# Mutations in a minibinder against an FAD-binding FR-type domain

The starting design was a helical minibinder of 90 residues, set against an FAD-binding FR-type domain-containing protein from Sorangium.

Target: MAQGSAKIRIVHAEPLGHGARLLRVERADGAALGFAGGQYVIINTGVTLPGGKLAKRAYSLLSSDAEQRSVEIAVKRIGAGPGSNVLNDIAVGAELEWSGPWGKLRLPDGFSGRALVVATDTGITAALGIARGAAAAGAAQLDLVWLVESDDTFVSERFVRERLPERARLTVLGGFLPVGHPERPARACALVGDRARELAAGPYDATLCAGDGAVIYPLRDRLAALGAPEGSVLLESFFNNPLKKSA

Starting design: MLTKEEKEESAKTLAFFTKYLDSLTPDERFMYMGNREFRFELIEFVKDYADDSIYKYLLKALKELRKQAKNKEQKEDIDSLIKDMKKAKK

Here is the predicted structure of the unmutated complex.
């Protein structure tokens, strides 16, 4: 049986620069979404791609999971492609099919240890959801590292800092190379390794990595070398299919 | 009842899961299990296209892969994906 035949309604939209938007959404039936910080929803854009496949997009829920009926997603405008920017231009009041919540990138209930969240680019939206979630509230230490190509990000550093809880410590690391650059994984490992040693007196009890798969897998190995306990690192890659392209 | 287009998409997705994954090394298979795009495609397939027989086949395949896990992270990736599949099937 398919889940989520209900609609999600756009109830507010705020521009974020570069064509990006913060959307506030609610289930059309008024029910709670039931998400935990770090999870995402899948929204059907209503566009049919060549070959008949529906254009569906995943969006991290970046608002606090204390609020289950009115939640936020940030929508980055990307270059081209049918369906890619539907939510960037969608009218307030529009309703779309959706499903969720989905996702494994969460802190455990009752977490009380030291947590690190590492995000590349748009992975910051998952990091916001994690940091603002109930599970993060008990953390003894909550550090976020955001790897960005430049300070010209789809959501500003100020946008992120204003939404983080007071206990969260965000470090934004520029000079991160573009997606696909052969040195990008090594650069990320260097940037994060230096900062992890500076931020913590010892290993983190939980580390959550969101974003570019080509980066976060080598980063996991680096964090293990820096003392991350076995099994303490969770990853969720958003793009860069780890398998090689085939025709 | 699935439309013609839905049947074609189901066949492509099932072929991907059975043929491509079976041809991969265990390390490559586990990288798929942590990938949001792959997980998204599997969850969507289970929600919209998989009948009970296909669902049970996929679940069994994931449980067999889990036996090959080298560490806790790989086990957790499988366990969370199975949880999401079960939720999607409802």
């Amino acid at each position: 049986m398919a889940q989520g035949s209900a609609k999600i309604r756009i109830v507010h939209a705020e521009p974020l620069g570069h064509g990006a938007r913060l959307l506030r959404v609610e289930r059309a039936d008024g029910a709670a979404l039931g998400f935990a910080g770090g999870q995402y929803v899948i929204i059907n854009t209503g566009v049919t791609l060549p070959g008949g496949k529906l254009a569906k997009r995943a969006y991290s829920l970046l608002s606090s999971d204390a609020e289950q009926r009115s939640v936020e997603i940030a929508v980055k405008r990307i270059g081209a492609g049918p369906g890619s920017n539907v939510l960037n231009d969608i009218a307030v009041g529009a309703e779309l099919e959706w499903s969720g919540p989905w996702g494994k990138l969460r802190l455990p209930d009752g977490f009380s240890g030291r947590a690190l969240v590492v995000a590349t680019d748009t992975g910051i939206t998952a990091a916001l959801g994690i940091a603002r979630g109930a599970a993060a509230a008990g953390a003894a230490q909550l550090d976020l590292v955001w790897l960005v190509e430049s300070d010209d990000t789809f959501v500003s550093e100020r946008f992120v800092r204003e939404r983080l809880p007071e206990r969260a410590r965000l470090t934004v690391l520029g000079g991160f190379l573009p997606v696909g650059h052969p040195e990008r994984p090594a650069r990320a490992c260097a940037l994060v390794g230096d900062r992890a040693r500076e931020l913590a007196a010892g290993p983190y009890d939980a580390t959550l990595c969101a974003g570019d798969g080509a980066v976060i897998y080598p980063l996991r190995d680096r964090l293990a070398a820096l003392g991350a306990p076995e099994g303490s690192v969770l990853l969720e890659s958003f793009f860069n299919n780890p398998l090689k392209k085939s025709a | 009842m699935l439309t013609k287009e839905e049947k074609e998409e189901s066949a492509k997705t099932l072929a991907f899961f059975t043929k491509y994954l079976d041809s991969l090394t265990p390390d490559e298979r586990f990288m798929y299990m942590g990938n949001r795009e792959f997980r998204f495609e599997l969850i969507e397939f289970v929600k919209d296209y998989a009948d009970d027989s296909i669902y049970k086949y996929l679940l069994k395949a994931l449980k067999e892969l889990r036996k090959q896990a080298k560490n806790k992270e790989q086990k957790e990736d499988i366990d969370s994906l199975i949880k999401d599949m079960k939720k999607a099937k409802k």

The end of binder helix 2 and the following loop lay against target Ser237. Helix 3 crossed target Tyr40, Ile42 and Lys56, while helix 5 ran from target Arg220 to Lys104 and Trp102. All structures and binding outcomes were computed, and none was measured.

Each round mutated the parent, the best design up to that point. Residues are the binder's unless marked as the target's.

## 1. Glu9→Asp/Glu37→Leu/Asp77→Trp/Asp84→Trp

Glu9 and Glu37 only grazed the target, Asp77 formed a salt bridge with target Lys104, and Asp84 lay against target Trp102. The mutations appeared detrimental to predicted binding, and the parent was kept. No reliable pose emerged. Trp77 could not preserve the salt bridge, although its share of the loss was unknown.

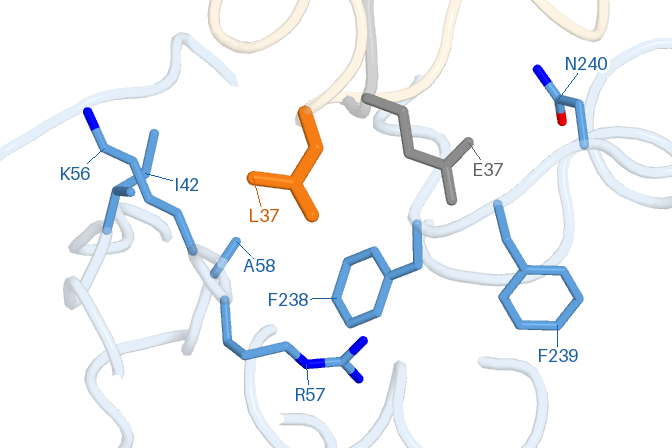
Glu37→Leu near target Lys56, Phe238 and Phe239, with the old side chain gray, the new one orange and target residues blue. These views use one predicted model apiece and draw its polar contacts as dashes; the text goes by what most predictions agree on, which may be fewer bonds.

## 2. Phe40→His

Phe40, in helix 3, rested on target Ile42 and Lys56. The variant was predicted to be a worse binder than the parent and was dropped. It could not be placed with confidence. Histidine retains much of the ring's bulk while adding polarity, which may have suited target Ile42 poorly.

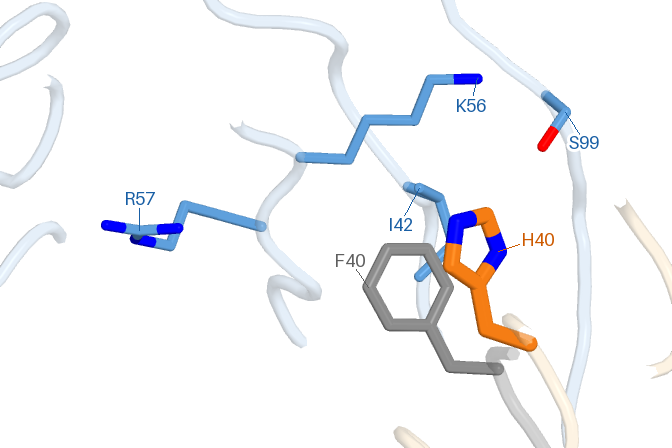
Phe40→His beside target Ile42 and Lys56.

## 3. Ile43→Phe/Asp84→Ile/Lys87→Leu/Lys90→Arg

Ile43, Asp84 and Lys87 all touched target Trp102, and Lys87 also hydrogen-bonded to the backbone of target Pro101. Lys90 was peripheral. What these mutations did was reduce predicted binding, so the parent stood. The pose was too uncertain to interpret, but leucine lacks the amino group with which lysine can bond to a backbone carbonyl.

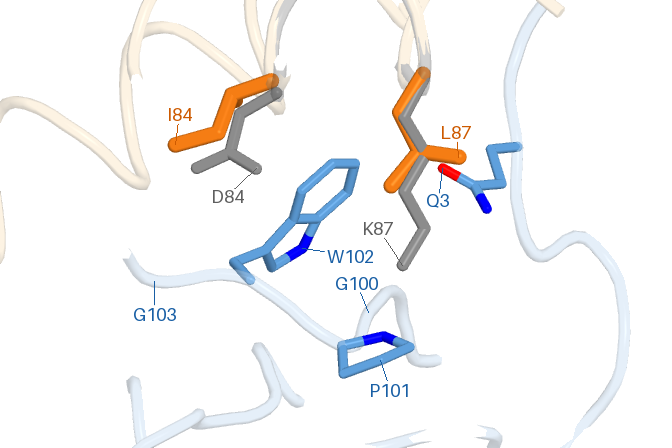
Lys87→Leu and Asp84→Ile near target Pro101 and Trp102, with the variant laid onto the parent's pose.

## 4. Met31→Glu

Met31, in helix 2, lay against target Tyr217 and hydrogen-bonded to it through its own backbone. With glutamate there, the binder's predicted grip tightened, and the variant became the parent. Glu31 still touched target Tyr217, while Asn35 gained a hydrogen bond to the backbone of target Ser237. A polar side chain may have suited this site better, though the contacts left the reason unclear.

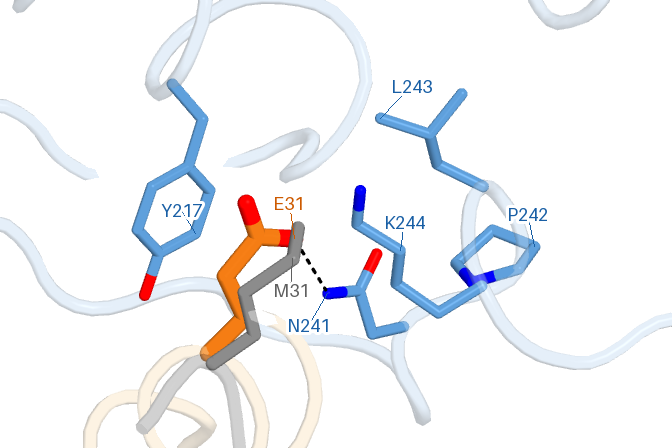
Met31→Glu beside target Tyr217.

## 5. Phe40→Ala/Lys72→Ser/Glu76→Ser

Phe40 contacted target Ile42, Lys56 and Ala58. Lys72 touched target Gly231 and bonded through its backbone to target Glu230, while Glu76 skimmed target Leu234. After these mutations, the binder was expected to bind far more tightly, and all three were carried forward.

Ala40 touched only target Ile42, Ser72 added a side-chain hydrogen bond to target Glu230, and Ser76 made no lasting contact. Glu37 and Asp84 gained hydrogen bonds to the backbones of target Phe239 and Gly103, respectively. Smaller side chains may have let the helices settle better, but no single mutation could be credited.

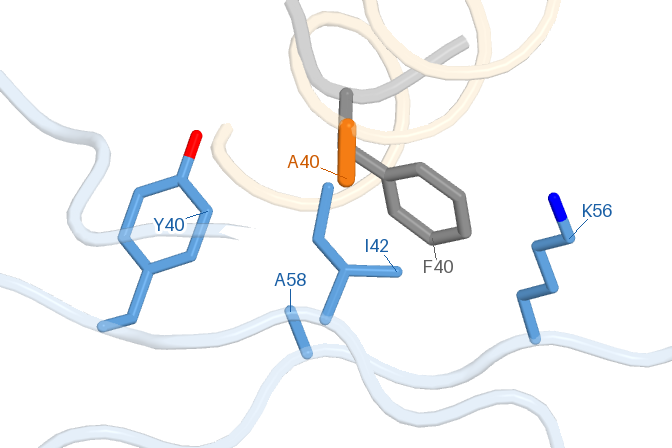
Phe40→Ala facing target Ile42, Lys56 and Ala58.

## 6. Tyr20→Asn/Tyr32→Thr/Asn35→Thr/Arg39→Asp

Tyr20 brushed target Pro242 and Tyr32 rested on it. Asn35 hydrogen-bonded to both the side chain and backbone of target Ser237, and Arg39 lay along target Lys104. The result was much poorer predicted binding, and the parent was retained.

Asn20 and Thr32 contacted target Leu243, and Asp39 had almost no contact. Thr35 still touched target Ser237 but no longer bonded to it, a plausible contributor to the loss.

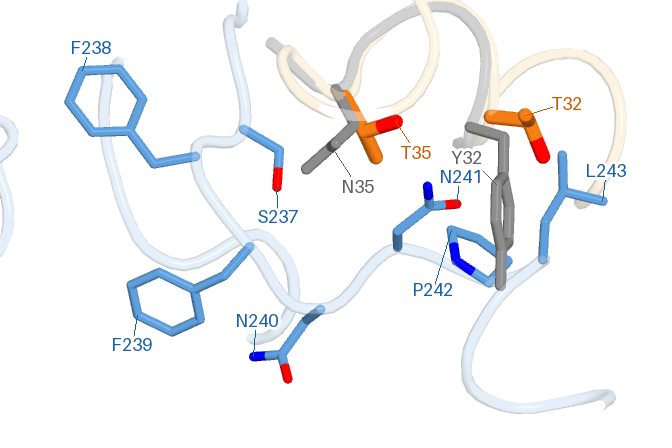
Asn35→Thr and Tyr32→Thr near target Ser237, Pro242 and Leu243.

## 7. Ala40→Leu/Glu44→Asp/Asp77→Glu/Ala88→Met

Ala40 touched target Ile42, as did Glu44, which also paired with target Lys56 and hydrogen-bonded to target Ser99. Asp77 paired with target Lys104, and Ala88 met target Trp102. The set appeared harmful to predicted binding and was discarded.

Both salt bridges survived and Met88 stayed on target Trp102, but Asp44 lost target Ile42 and Ser99. Leu40 reached further, to target Lys56, Arg57 and Ala58, while the backbone bond between Gly34 and target Ser237 disappeared. Bulk at position 40 may have displaced the neighbouring segment.

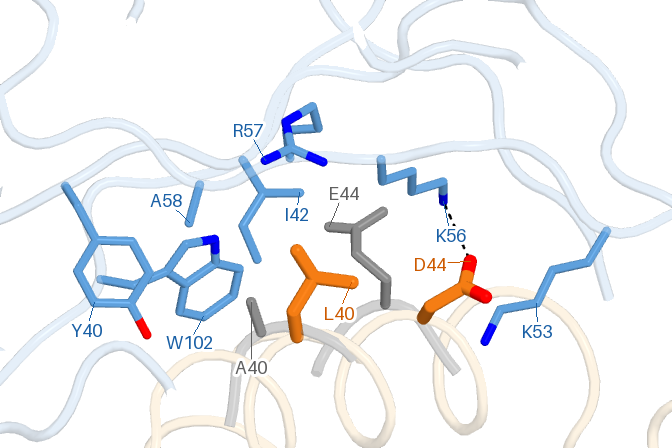
Glu44→Asp and Ala40→Leu near target Ile42, Lys56 and Ala58.

## 8. Asp84→Met

Asp84, in helix 5, touched target Trp102 and hydrogen-bonded to the backbone of target Gly103. The variant was predicted to be a far worse binder than the parent and was rejected. Met84 kept the ring contact but not the hydrogen bond, and Lys87 lost its bond to target Pro101. Despite the tryptophan, this loop seemed to prefer a short polar partner at position 84.

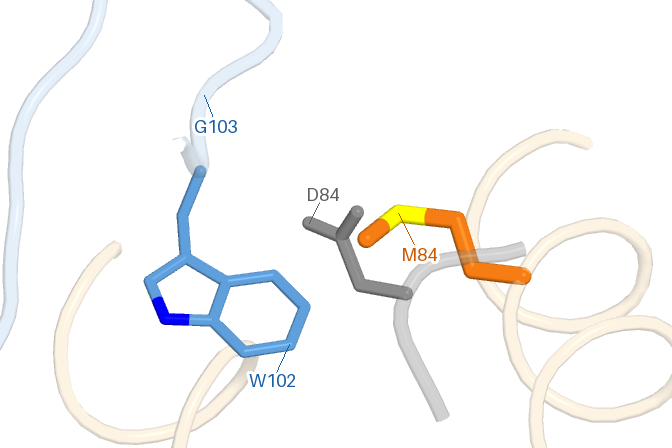
Asp84→Met beside target Trp102 and Gly103.

## 9. Thr13→Trp/Glu28→Asn/Asn35→Met

Thr13 grazed target Lys53, Glu28 had no persistent contact, and Asn35 bonded to target Ser237. The net effect was to reduce predicted binding sharply, leaving the parent in place. Trp13 lay against target Lys53 and Asn28 brushed target Leu243, while Met35 shifted to target Asn240 and Asn241. The added contacts apparently did not make up for losses that included the hydrogen bonds of Asn35.

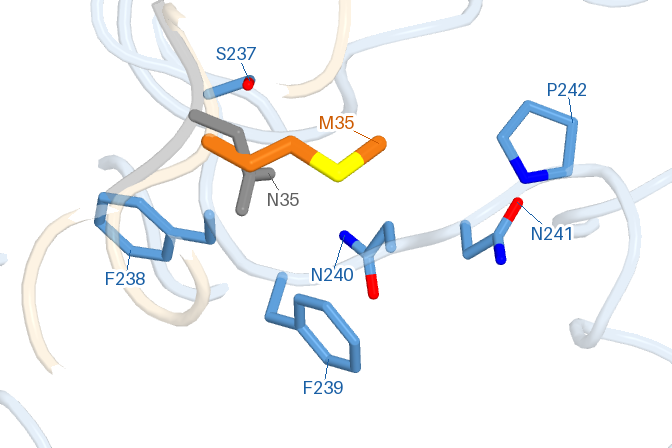
Asn35→Met near target Ser237, Asn240 and Asn241.

## 10. Glu73→Asp

Glu73, in helix 5, formed a salt bridge with target Arg220 and packed against that residue and target Leu235. Shortening it greatly loosened the predicted grip, and glutamate was retained. Asp73 paired with both target Arg220 and Lys104 but lost the packing. Glutamate's extra methylene probably mattered for reach and fit, since keeping the charge was not enough.

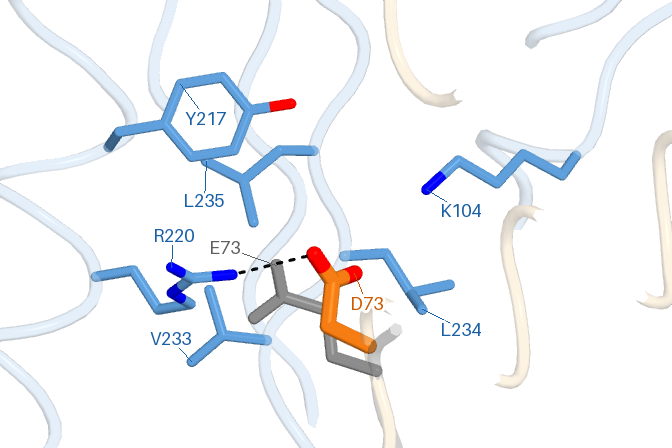
Glu73→Asp among target Lys104, Arg220 and Leu235.

## 11. Tyr32→Phe/Gly34→Leu/Asp77→Trp

Tyr32 rested on target Pro242, Gly34 made a backbone-to-backbone hydrogen bond with target Ser237, and Asp77 paired with target Lys104. After these mutations, the binder was expected to bind far more loosely, and none was kept. No dependable pose was obtained. Leucine may have crowded the close backbone approach that glycine allowed, and tryptophan again removed the charge facing target Lys104.

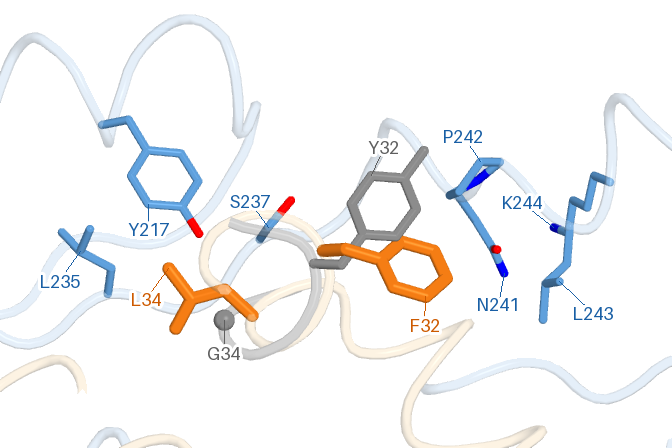
Gly34→Leu and Tyr32→Phe near target Ser237 and Pro242.

## 12. Tyr32→Leu/Arg36→Lys/Glu44→Val/Lys47→Gln

Tyr32 touched target Pro242. Arg36 sat among target Tyr40, Ala58, Glu236 and Phe238, hydrogen-bonding to target Ser60 and Ser237. Glu44 contacted target Ile42, Lys56 and Ser99, and Lys47 lay near the like charge of target Lys56. Overall, predicted binding improved, and this variant became the parent.

Leu32 and Lys36 preserved their predecessors' contacts. Val44 stayed against target Ile42 and Lys56 without the salt bridge, and Gln47 took over the hydrogen bond to target Ser99. Relieved repulsion and nonpolar packing may both have helped, though neither was tested alone. Asp84 lost its bond to target Gly103, which was evidently dispensable here.

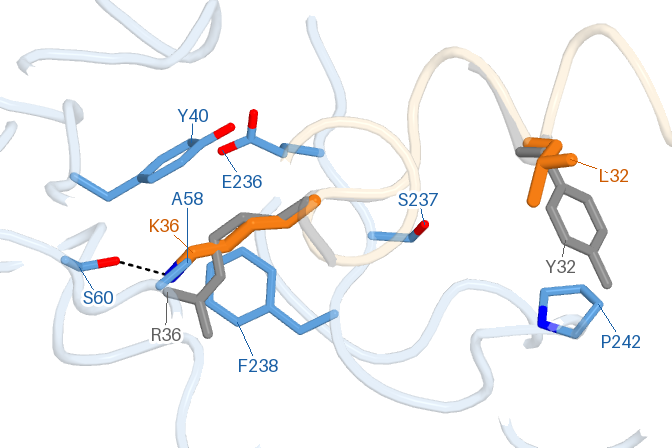
Arg36→Lys and Tyr32→Leu near target Tyr40, Ser60, Glu236 and Pro242.

## 13. Tyr20→Lys/Glu31→Gln/Lys36→Arg/Arg39→Gln

Tyr20 touched target Pro242 and Leu243, Glu31 met target Tyr217, Lys36 bonded to target Ser60 and Ser237, and Arg39 lay along target Lys104. The mutations appeared inconsequential for predicted binding, so the parent remained.

Lys20 bonded to the backbone of target Leu243, Gln31 kept the old contacts, Arg36 added a salt bridge to target Glu236, and Gln39 bonded to target Tyr40. These gains may have been offset as Asn35 and Glu37 lost bonds to the target's backbone.

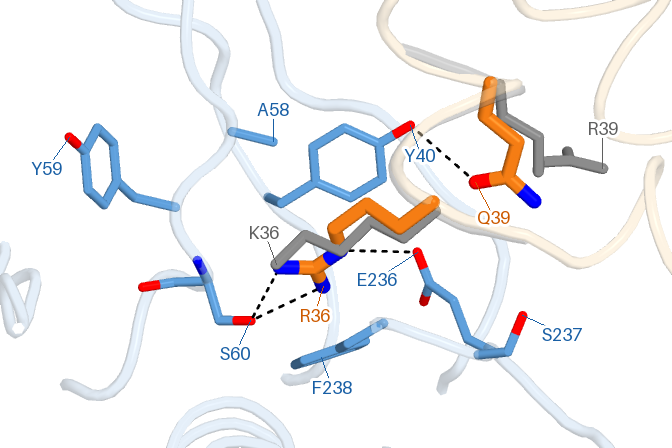
Lys36→Arg and Arg39→Gln near target Tyr40, Ser60 and Glu236.

## 14. Tyr20→Lys

Tyr20, in helix 1, lay on target Pro242 and Leu243. The variant was predicted to be about as good a binder as the parent and was not adopted. This time Lys20 made no stable contact, suggesting that the ring's packing at this edge contributed little.

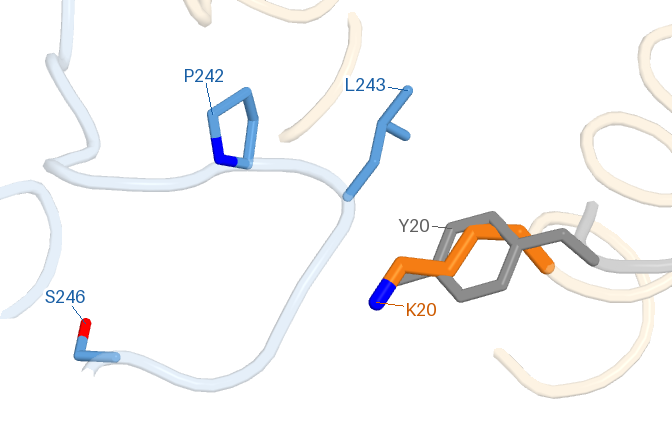
Tyr20→Lys near target Pro242 and Leu243.

## 15. Asn35→Tyr/Glu37→Gln/Ile43→Thr/Asp48→Asn

Asn35 bonded to target Ser237 and Glu37 to the backbone of target Phe239. Ile43 touched target Ile42 and Trp102, and Asp48 paired with target Lys56. Together the mutations cut predicted binding heavily and were discarded.

Tyr35 spread over the target from Ser237 to Asn241 without hydrogen bonding, and Gln37 switched to the backbone of target Lys56. Thr43 lost target Ile42, and Asn48 lost its salt bridge. Any of these changes could have contributed.

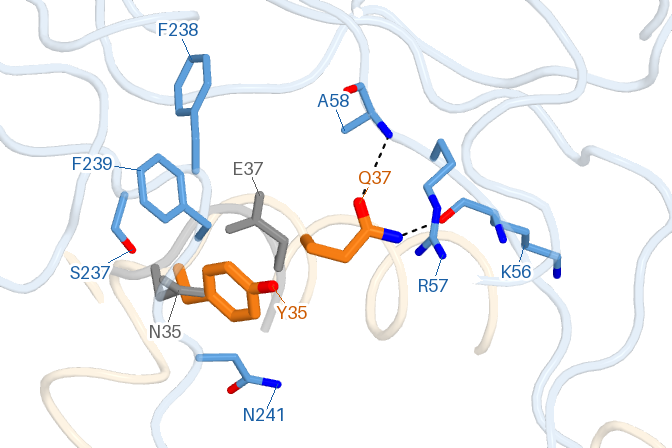
Asn35→Tyr and Glu37→Gln near target Lys56, Ser237 and Phe239.

## 16. Leu32→Thr/Asn35→Ser/Asp77→Gln/Asp84→Leu

Leu32 touched target Pro242, Asn35 bonded to target Ser237, Asp77 paired with target Lys104, and Asp84 met target Trp102. The altered binder had a much looser predicted grip, and the parent was kept. Its placement was uncertain. Losing both helix 5 carboxylates and the amide of Asn35 offered a likely explanation, in line with earlier rounds.

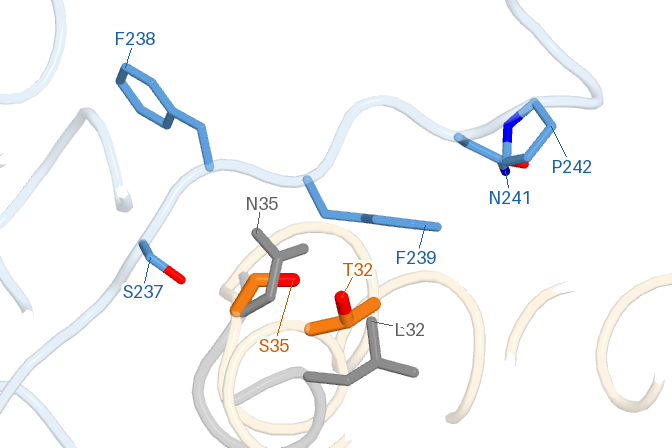
Asn35→Ser and Leu32→Thr near target Ser237 and Pro242.

## 17. Glu31→Gln

Glu31 lay against target Tyr217 and bonded to it through its backbone. After the mutation, the binder was expected to bind much as before, and the parent stayed. Gln31 kept both interactions and also touched target Leu243. The earlier gain over methionine therefore probably did not depend on negative charge.

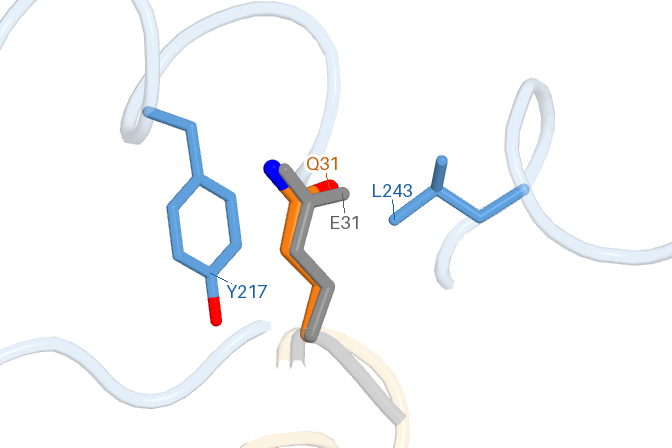
Glu31→Gln beside target Tyr217 and Leu243.

## 18. Tyr57→Gln

Tyr57, in helix 4, had no sustained contact with the target. Predicted binding was essentially unaffected, and the mutation was not carried forward. Gln57 also stayed clear of the target, consistent with a position outside the interface.

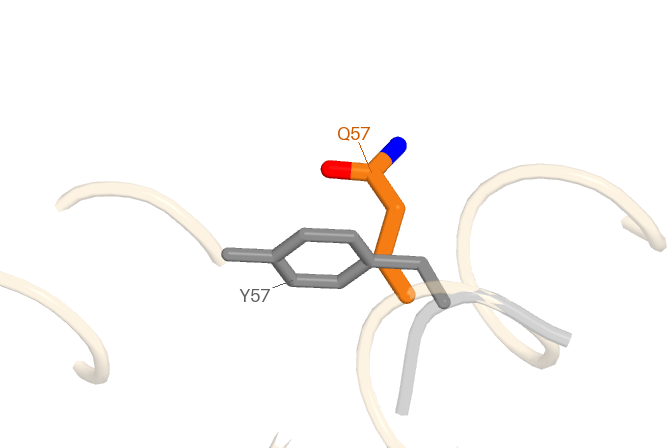
Tyr57→Gln, with no target residue close enough to be drawn.

## The final design and the target's preferences

The best design was the round 12 variant, which also carried the mutations of rounds 4 and 5. It had a confidently modelled interface and was predicted to bind far better than the starting design.

Final design: MLTKEEKEESAKTLAFFTKYLDSLTPDERFELMGNKEFRAELIVFVQDYADDSIYKYLLKALKELRKQAKNSEQKSDIDSLIKDMKKAKK

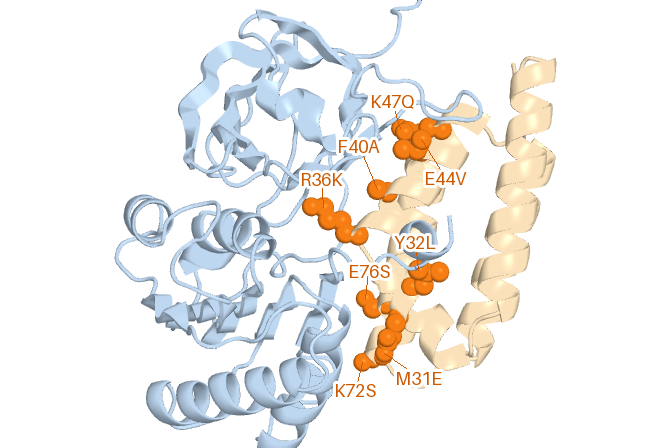
The final complex, with the target pale blue, the binder pale orange and side chains that differ from the start shown as orange spheres.

At the centre of the interface, the predictions favored Gly34 and Asn35 for hydrogen bonding to target Ser237, and lysine or arginine at position 36, reaching target Ser60. Every variant that replaced Asn35 fared far worse, although each carried other mutations. Position 31 did well with either glutamate or glutamine beside target Tyr217.

Along helix 3, they favored a small residue at position 40 and nonpolar Ile43 and Val44 against target Ile42, with neutral Gln47 and acidic Asp48 near target Lys56. These preferences came largely from combined mutations.

On helix 5, they favored full-length Glu73 against target Arg220 and Leu235, an acid at position 77 for target Lys104, and polar Asp84 and Lys87 beside target Trp102. Positions 20 and 57 tolerated change. The predictions argued against bulk at positions 34 and 40, against shortening Glu73, and against hydrophobic replacements for Asn35, Asp77 or Asp84.